A glutamine sits in the middle of this site, on a helix that also presents a threonine and several small alanines, with an aspartate and an isoleucine nearby. The target is an antibiotic biosynthesis monooxygenase from Actinomycetes, and the binder is an antibody Fv.

Target sequence: MVIVAGHITVAPTQREAYLAGCVSVVEQARRAPGCLDFTIAADLLDPGRVNIFERWESQSAVERFRGDGPSDDQGAAMISASVAEYDVADARSLMESG

Starting design: VH: DVQLQESGPGLVKPSQSLSLTCSVTGYSITNGLIWNWIRQFPGNKLEWMGYIIINGSTIYNPSLKNRVSITRDTSKNQFFLKLNSVTAEDTARYYCTREILSFDYWGQGTLVTVSA VL: DIVMTQSQKFMSTSVGDRVSITCKASQNIDIYLAWYQQKPGQSPKLLIYSASRRYTGVPDRFTGSGSGTDFTLTINNMKSEDLADYFCQQNDALPMTFGAGTKLELK

Predicted structure:
């Protein structure tokens, strides 16, 4: 199981537009084979920060979806990015109810 | 290859509405994140007027909120400025822009004079 | 609104000089500042975004620096084609606002 997590920075005046442009990729990712979770969200405190969380069944599922990465326009709007992949050895639920 | 061009009347009478068109070529406005209107007064002061974003939502400069509207026609690859109840203080050169990290593409600007 | 102050309206310079244009924000805007160049009869052109990042095609002699409230555009080895008005602009908060501009002139 692979987690992709981190954040990007955009200008605070552009974050709403950036998130609106991300809706399509979130929809596509959530339909992609092997996608377990996919979220792009505004940070509560930093108005220029966008948080990323993805969970995938396997590295091959991630690579199959990722392809070319973000569109040229979405990539060009990033001031910076700090996003990494994590290979998960073990996972346990913290909540008992289903 | 991306070009923006403003068009509209160069002369408007006080109390009337100013209407401008931004025509975009070489780039689809539905691929762009943010499209702005900016004006430059005599004496060179620049003022951001507002923008329309990729989902069609708009945000305006609070000083203009009640007088300004920005719309688009994606089938014509155009977006528009309407400014109501103009006065001589609205005399300026009006620019449309694309915004990615900052205002990276500007039209040539069109001069609008408000005069009796 | 965030007020952007360019305290020097005019700067005299010579070809080959190092020129520094300053911009001060009325509050902390982190790195969310851009610089534009405007020549007579032309629209503004983006030079610097995010305080220090050169836009595509901008010569290396243009550098931006600063964060928070105090920002500088530096032109190393000034050329005659660099004679223009220069504007700073913040994109930390709406409404986005511009400085009043600094005009570079030959000494």

Every structure and every effect on binding here is a computer prediction, not a measurement. Numbering runs sequentially along each chain, without an antibody scheme. Binder residues are marked heavy or light, and all others belong to the target.

At the start, the heavy CDR-H3 loop hydrogen-bonds to that glutamine, Gln14. CDR-H1 and CDR-H2 lie along its helix, while the light chain covers Thr13 and reaches Ile79.

Problem: Is the predicted effect of heavy Y27G with heavy L33Y on affinity positive, negative, or null?

Solution: Negative, so the starting design remains the running best. In CDR-H1, heavy Tyr27 hydrogen-bonds to Asp73 and rests against it, and glycine does neither. The new heavy Tyr33 meets Asp73 but gives up the leucine's contact with Ala17. A new backbone bond from heavy Gly32 to Asp73 apparently cannot make up for these losses and a looser CDR-H3.

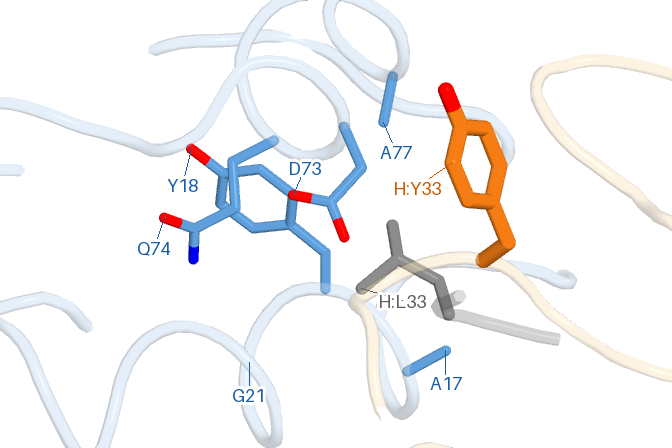
Heavy L33Y, with the old side chain in gray, the new one in orange, and target residues including Ala17 and Asp73 in blue. Throughout, dashed lines are the polar contacts of just the one model drawn; the description keeps to bonds found in a majority of the models.

Problem: How is the variant with light Y32F and light N91Q expected to bind, compared with the running best?

Solution: More tightly, by prediction, and both mutations carry forward. In CDR-L1, light Phe32 keeps the tyrosine's contacts with Ala11, Pro12 and Ile79 and adds Thr9. This largely nonpolar patch may suit a ring without a hydroxyl. In CDR-L3, light Gln91 trades packing against Thr13 for an added bond between their backbones. Either mutation could be responsible.

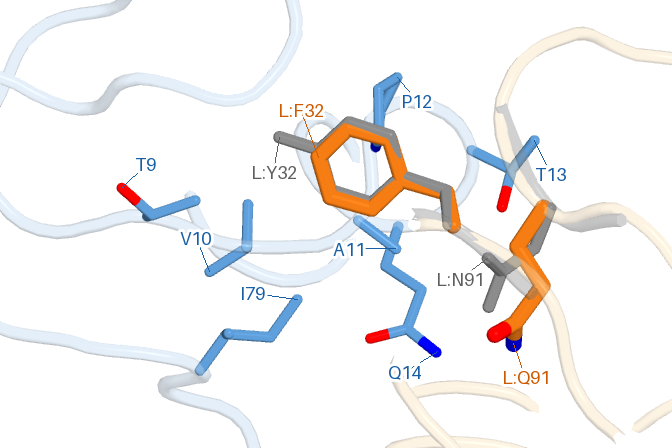
Light Y32F and N91Q beside target Thr9, Ala11, Pro12, Thr13 and Ile79.

Problem: Would heavy I100P with light I31F be a gain or a loss for binding?

Solution: A predicted gain, and this variant becomes the running best. In CDR-H3, heavy Pro100 keeps the isoleucine's contacts with Asp73 and Ala76, adding Ala77 and a backbone bond to Gln14. Light Phe31 lies against Ile79, which the isoleucine only grazed. Heavy Leu33 also engages Asp73, though heavy Leu101 loses its bond to Gln14. Proline may steady the loop while the larger ring fills a gap, but their shares cannot be separated.

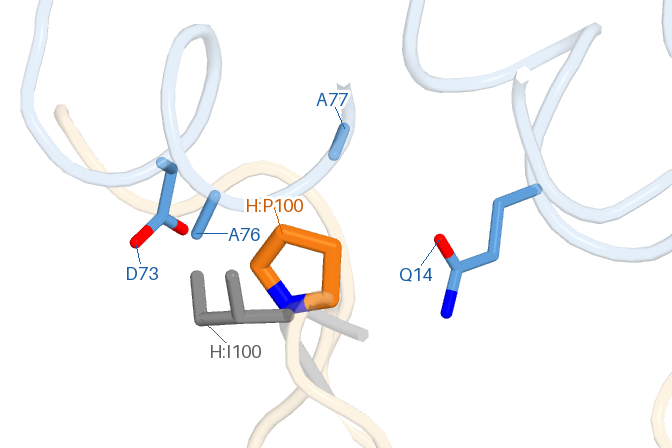
Heavy I100P among target Gln14, Asp73, Ala76 and Ala77.

Problem: Do heavy N31D and heavy I53L have a positive, negative, or null effect on affinity?

Solution: Negative in the prediction, so neither is kept. Heavy position 31 only brushes Asp73 with either residue, but aspartate puts a like charge near it. In CDR-H2, heavy Leu53 covers Glu16 and Ala17 as the isoleucine did, while neighboring heavy Ile54 loses Gly21. Charge repulsion or a shifted loop could explain the result.

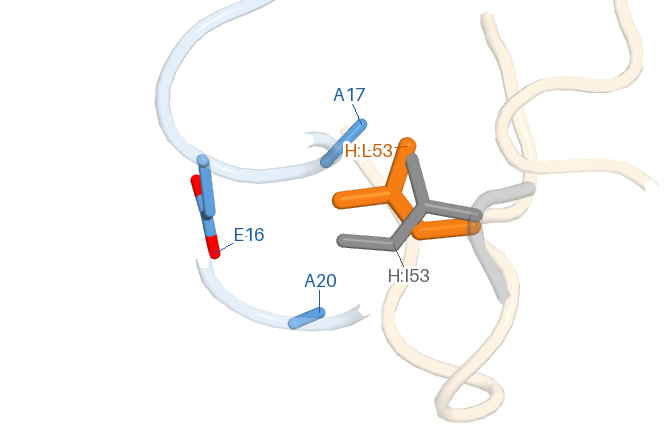
Heavy I53L next to target Glu16, Ala17 and Ala20.

Problem: How does a variant carrying heavy P100I and heavy S102T compare with the running best?

Solution: It is predicted to bind more weakly and is set aside. Heavy Ile100 makes the same contacts as proline, and heavy position 102 stays at the fringe of Gln14. Some contacts return elsewhere, while heavy Leu33 loses its backbone bond to Asp73. The contacts alone explain little, though the result fits a role for proline in shaping the loop.

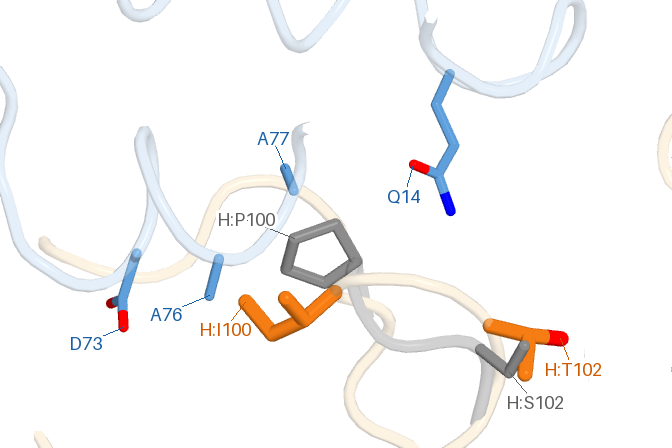
Heavy P100I and S102T with target Gln14, Asp73, Ala76 and Ala77.

Problem: Would binding gain or lose from light R53K with light D92Y?

Solution: Neither, as computed, and the running best stands. In CDR-L2, light Arg53 lies against Ile79 and hydrogen-bonds to its backbone, whereas lysine scarcely reaches it. Light Tyr92 settles onto Pro12, which the aspartate only skimmed. A loss and a gain may cancel, or both may matter little.

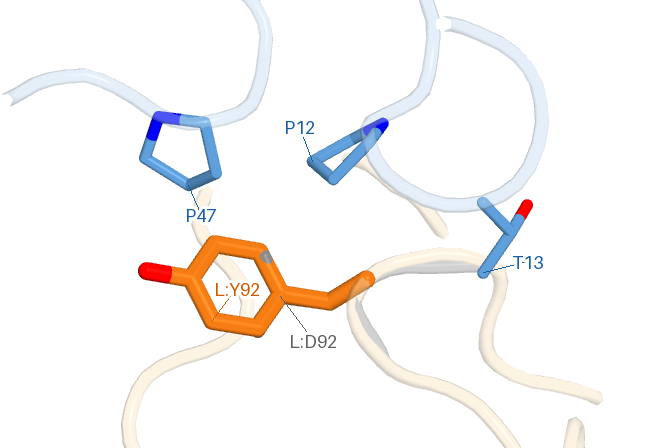
Light D92Y near target Pro12, Thr13 and Pro47.

Problem: Is the effect of heavy G32Y with heavy Y51R on affinity positive, negative, or null?

Solution: The predicted effect is negative, and both are dropped. Heavy Tyr32 presses against Asp73, which glycine hardly met. Heavy Arg51 preserves the tyrosine's bond to the Thr13 backbone and adds a salt bridge to Glu16. Only the contact between heavy Leu33 and Gln74 disappears, so the contacts give no clear reason. Replacing a flexible glycine or partly burying a charge may carry a cost.

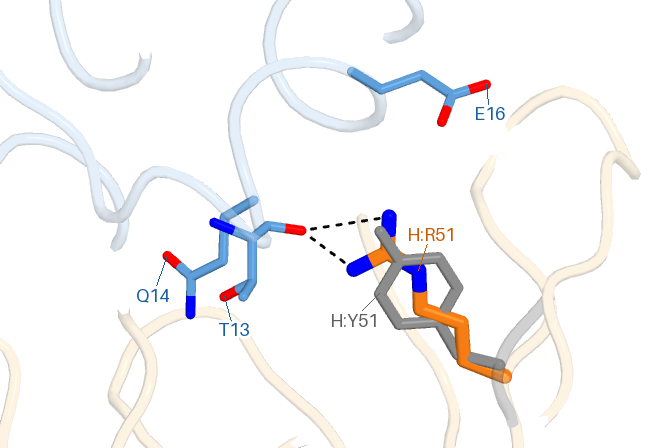
Heavy Y51R beside target Thr13, Gln14 and Glu16.

Problem: Compared with the running best, how does the variant with heavy P100H and light F32W bind?

Solution: More weakly in the model, so it goes no further. Heavy His100 retains the backbone bond to Gln14 but loses Ala77. Light Trp32 adds Val10 to the phenylalanine's contacts, yet light Phe31 comes off Ile79, perhaps crowded by the bigger ring. Heavy Leu33 also loses Gln74 and its bond to Asp73, and gains elsewhere in CDR-H3 do not appear to compensate.

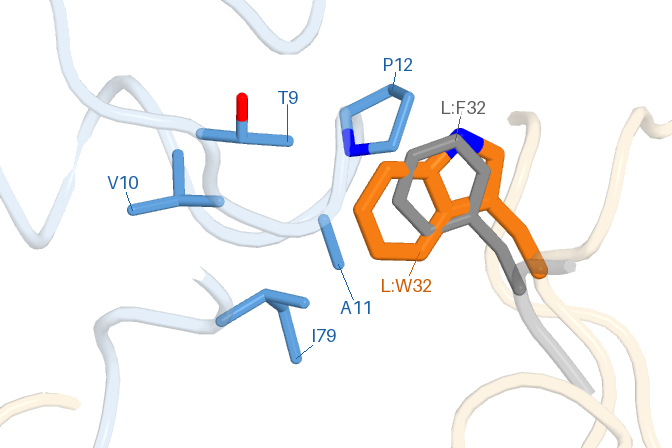
Light F32W against target Thr9, Val10, Ala11, Pro12 and Ile79.

Problem: Would heavy L101F with light F32G be a gain or a loss for binding?

Solution: A large predicted loss, and the running best is unchanged. Heavy Phe101 sits more fully on Ala76 than leucine did. However, light Gly32 has no side chain to cover Thr9, Ala11, Pro12 and Ile79, and light Phe31 loses Ile79 too. Uncovering this patch is the likelier cause.

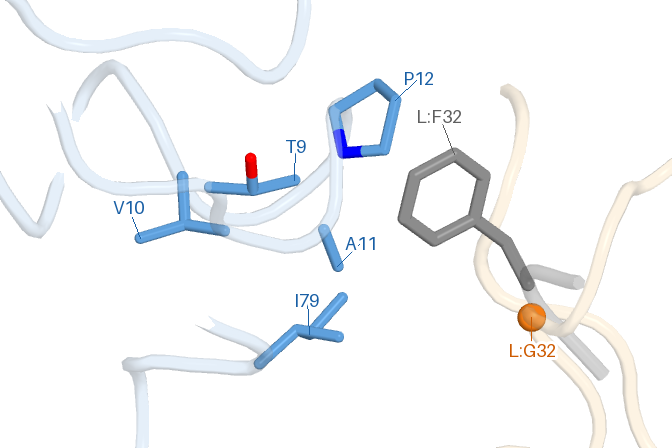
Light F32G with target Thr9, Ala11, Pro12 and Ile79.

Problem: Is the effect on affinity positive, negative, or null for heavy P100L with light R53M?

Solution: Negative, by prediction, and neither mutation stays. Heavy Leu100 still touches Asp73, Ala76 and Ala77 but lacks the backbone bond to Gln14, and heavy Leu33 leaves Asp73 and Gln74. Light Met53 loses the arginine's hold on Ile79. Since the variant with light Lys53 tolerates a similar loss, suspicion falls more on removing the proline.

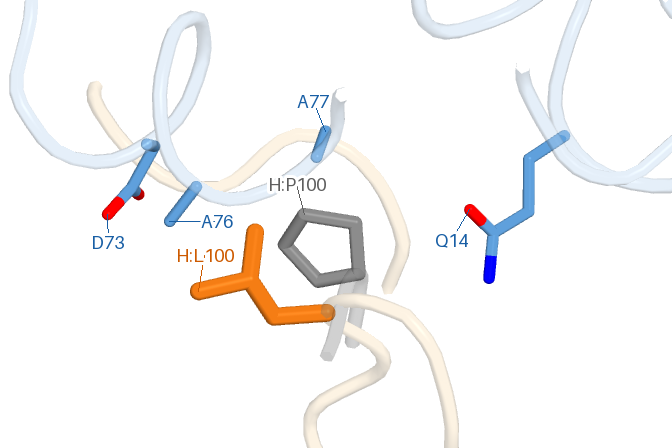
Heavy P100L among target Gln14, Asp73, Ala76 and Ala77.

Problem: How does the variant with heavy I34S and light L94I bind relative to the running best?

Solution: It is expected to bind far more weakly and is discarded. Heavy Ile34 rests on Gln14 and Ala17, while the small, polar serine makes no lasting contact. Light Ile94 meets Thr13 as the leucine did. That points toward lost nonpolar bulk at heavy position 34.

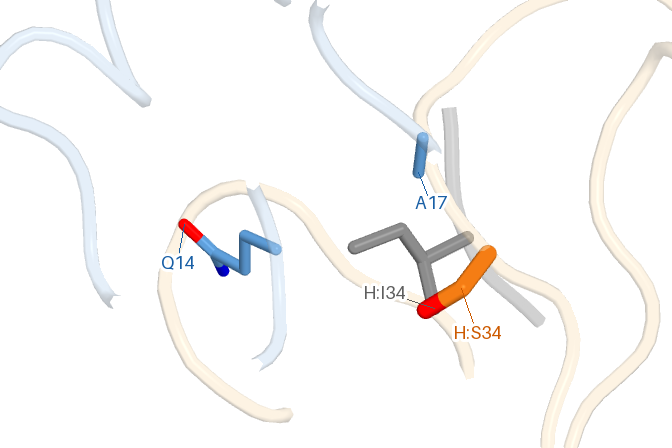
Heavy I34S facing target Gln14 and Ala17.

Problem: Would heavy E99S together with light Q91K help or hurt binding?

Solution: They are predicted to hurt it greatly, and are not kept. In the running best, heavy Glu99 hydrogen-bonds to Gln14 and the backbone of light Gln91 bonds to Thr13. The variant cannot be placed reliably on the target, so its contacts are unknown. Serine may be too short to reach Gln14, and lysine may bring an unwelcome charge.

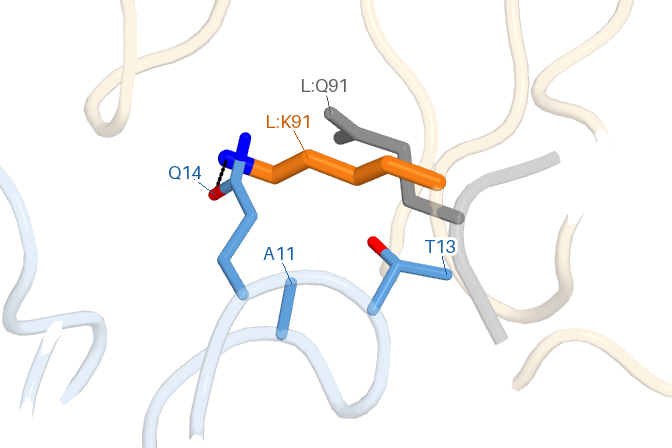
Light Q91K with target Ala11, Thr13 and Gln14.

Problem: Do heavy L33I and light S50R affect affinity positively, negatively, or not at all?

Solution: Negatively, as modelled, so the running best holds. Heavy Ile33 keeps Ala17 and Asp73 but loses Gln74. Light Arg50, replacing a serine that hardly reaches the target, bonds to the Ala76 backbone and lies on Ile79. Meanwhile light Arg53 loses its bond to Ile79 and light Phe32 loses Thr9, suggesting that the new arginine displaces its neighbors.

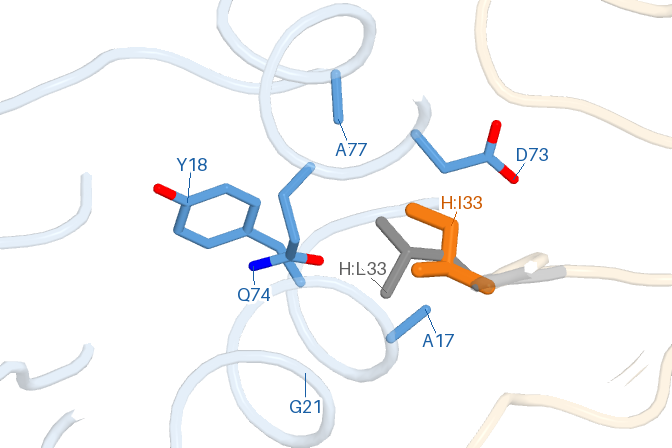
Heavy L33I near target Ala17, Asp73 and Gln74.

Problem: How does binding by the variant with heavy L33H and light S50I compare with the running best?

Solution: It is predicted to be far weaker, and both mutations are dropped. Heavy His33 still touches Asp73 but loses the backbone bond to it, along with Ala17 and Gln74. Light Ile50 gains contact with Ile79, while heavy Pro100 lets go of Gln14 and Asp73. A polar ring may fit poorly where leucine spans two parts of the target.

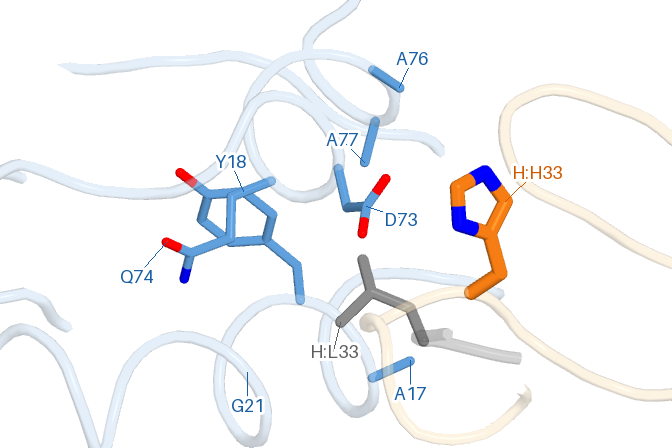
Heavy L33H near target Ala17, Asp73, Gln74 and Ala77.

Problem: Would heavy E99Y with light L94N be a gain or a loss for binding?

Solution: A large computed loss, leaving the running best in place. Heavy Tyr99 bonds to Thr13, and replaces the glutamate's side-chain bond to Gln14 with packing and a backbone bond. Light Asn94 still meets Thr13, and heavy Pro100 loses Ala77. The contacts do not account for so large a drop, though the lost charge, added bulk or more polar cover for Thr13 might.

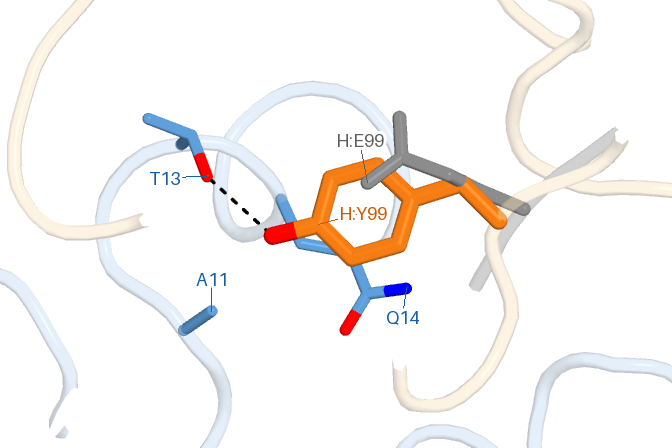
Heavy E99Y beside target Ala11, Thr13 and Gln14.

Problem: Is the effect of heavy E99H with light Q91Y on affinity positive, negative, or null?

Solution: Strongly negative in the prediction, so neither is adopted. Heavy His99 still hydrogen-bonds to Gln14, and light Tyr91 keeps the backbone bond to Thr13 while adding Ala11. Farther out, heavy Pro100 loses Ala77, light Phe32 loses Thr9, and light Arg53 loses its bond to Ile79. Bulky rings at the center may push the surrounding loops away.

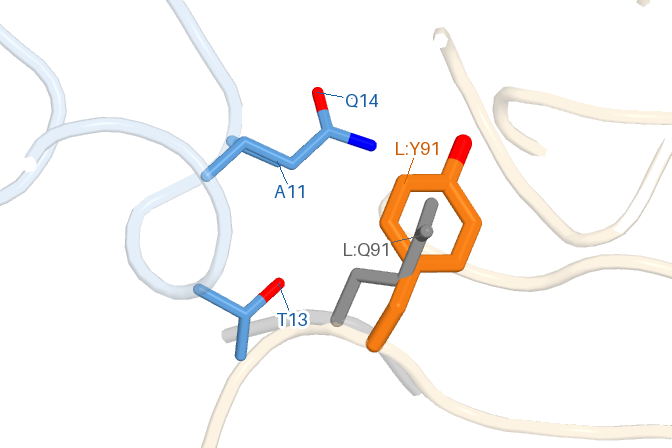
Light Q91Y beside target Ala11, Thr13 and Gln14.

The best design overall carries heavy I100P and light I31F, Y32F and N91Q. It is predicted to bind far better than the start, with moderate confidence in the modelled interface.

Final design: VH: DVQLQESGPGLVKPSQSLSLTCSVTGYSITNGLIWNWIRQFPGNKLEWMGYIIINGSTIYNPSLKNRVSITRDTSKNQFFLKLNSVTAEDTARYYCTREPLSFDYWGQGTLVTVSA VL: DIVMTQSQKFMSTSVGDRVSITCKASQNIDFFLAWYQQKPGQSPKLLIYSASRRYTGVPDRFTGSGSGTDFTLTINNMKSEDLADYFCQQQDALPMTFGAGTKLELK

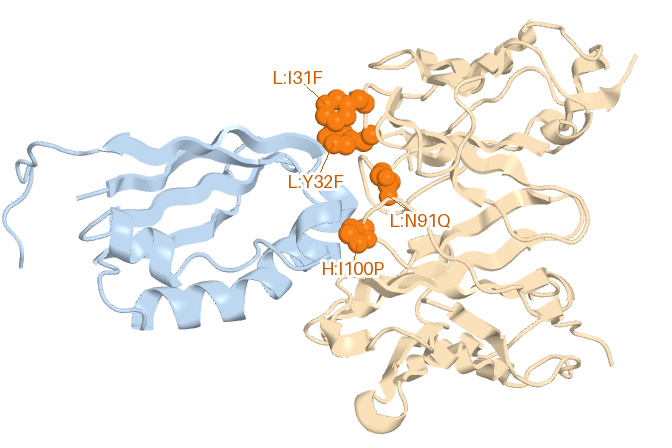
The final complex, with the target in pale blue, the binder in pale orange, and side chains that differ from the start as orange spheres.

So what does this target want? Because the mutations come in pairs, each single-position preference is an inference. At the center, the predictions favor heavy Glu99 bonding to Gln14, a compact heavy Pro100 against Asp73, Ala76 and Ala77, and light Gln91 at Thr13. Around Ala17 they favor aliphatic side chains, heavy Leu33 and Ile34. Over the patch formed by Ala11, Pro12 and Ile79, they favor phenylalanines at light positions 31 and 32. Polar support comes from heavy Tyr27 and Arg98 at Asp73, and from heavy Tyr51 at the Thr13 backbone.

The predictions argue against shrinking heavy Ile34 or light Phe32, replacing heavy Glu99 or Pro100, and putting rings at heavy position 33. They also give little reason to chase extra contacts with larger side chains, which here often come at the expense of contacts a neighbor already makes.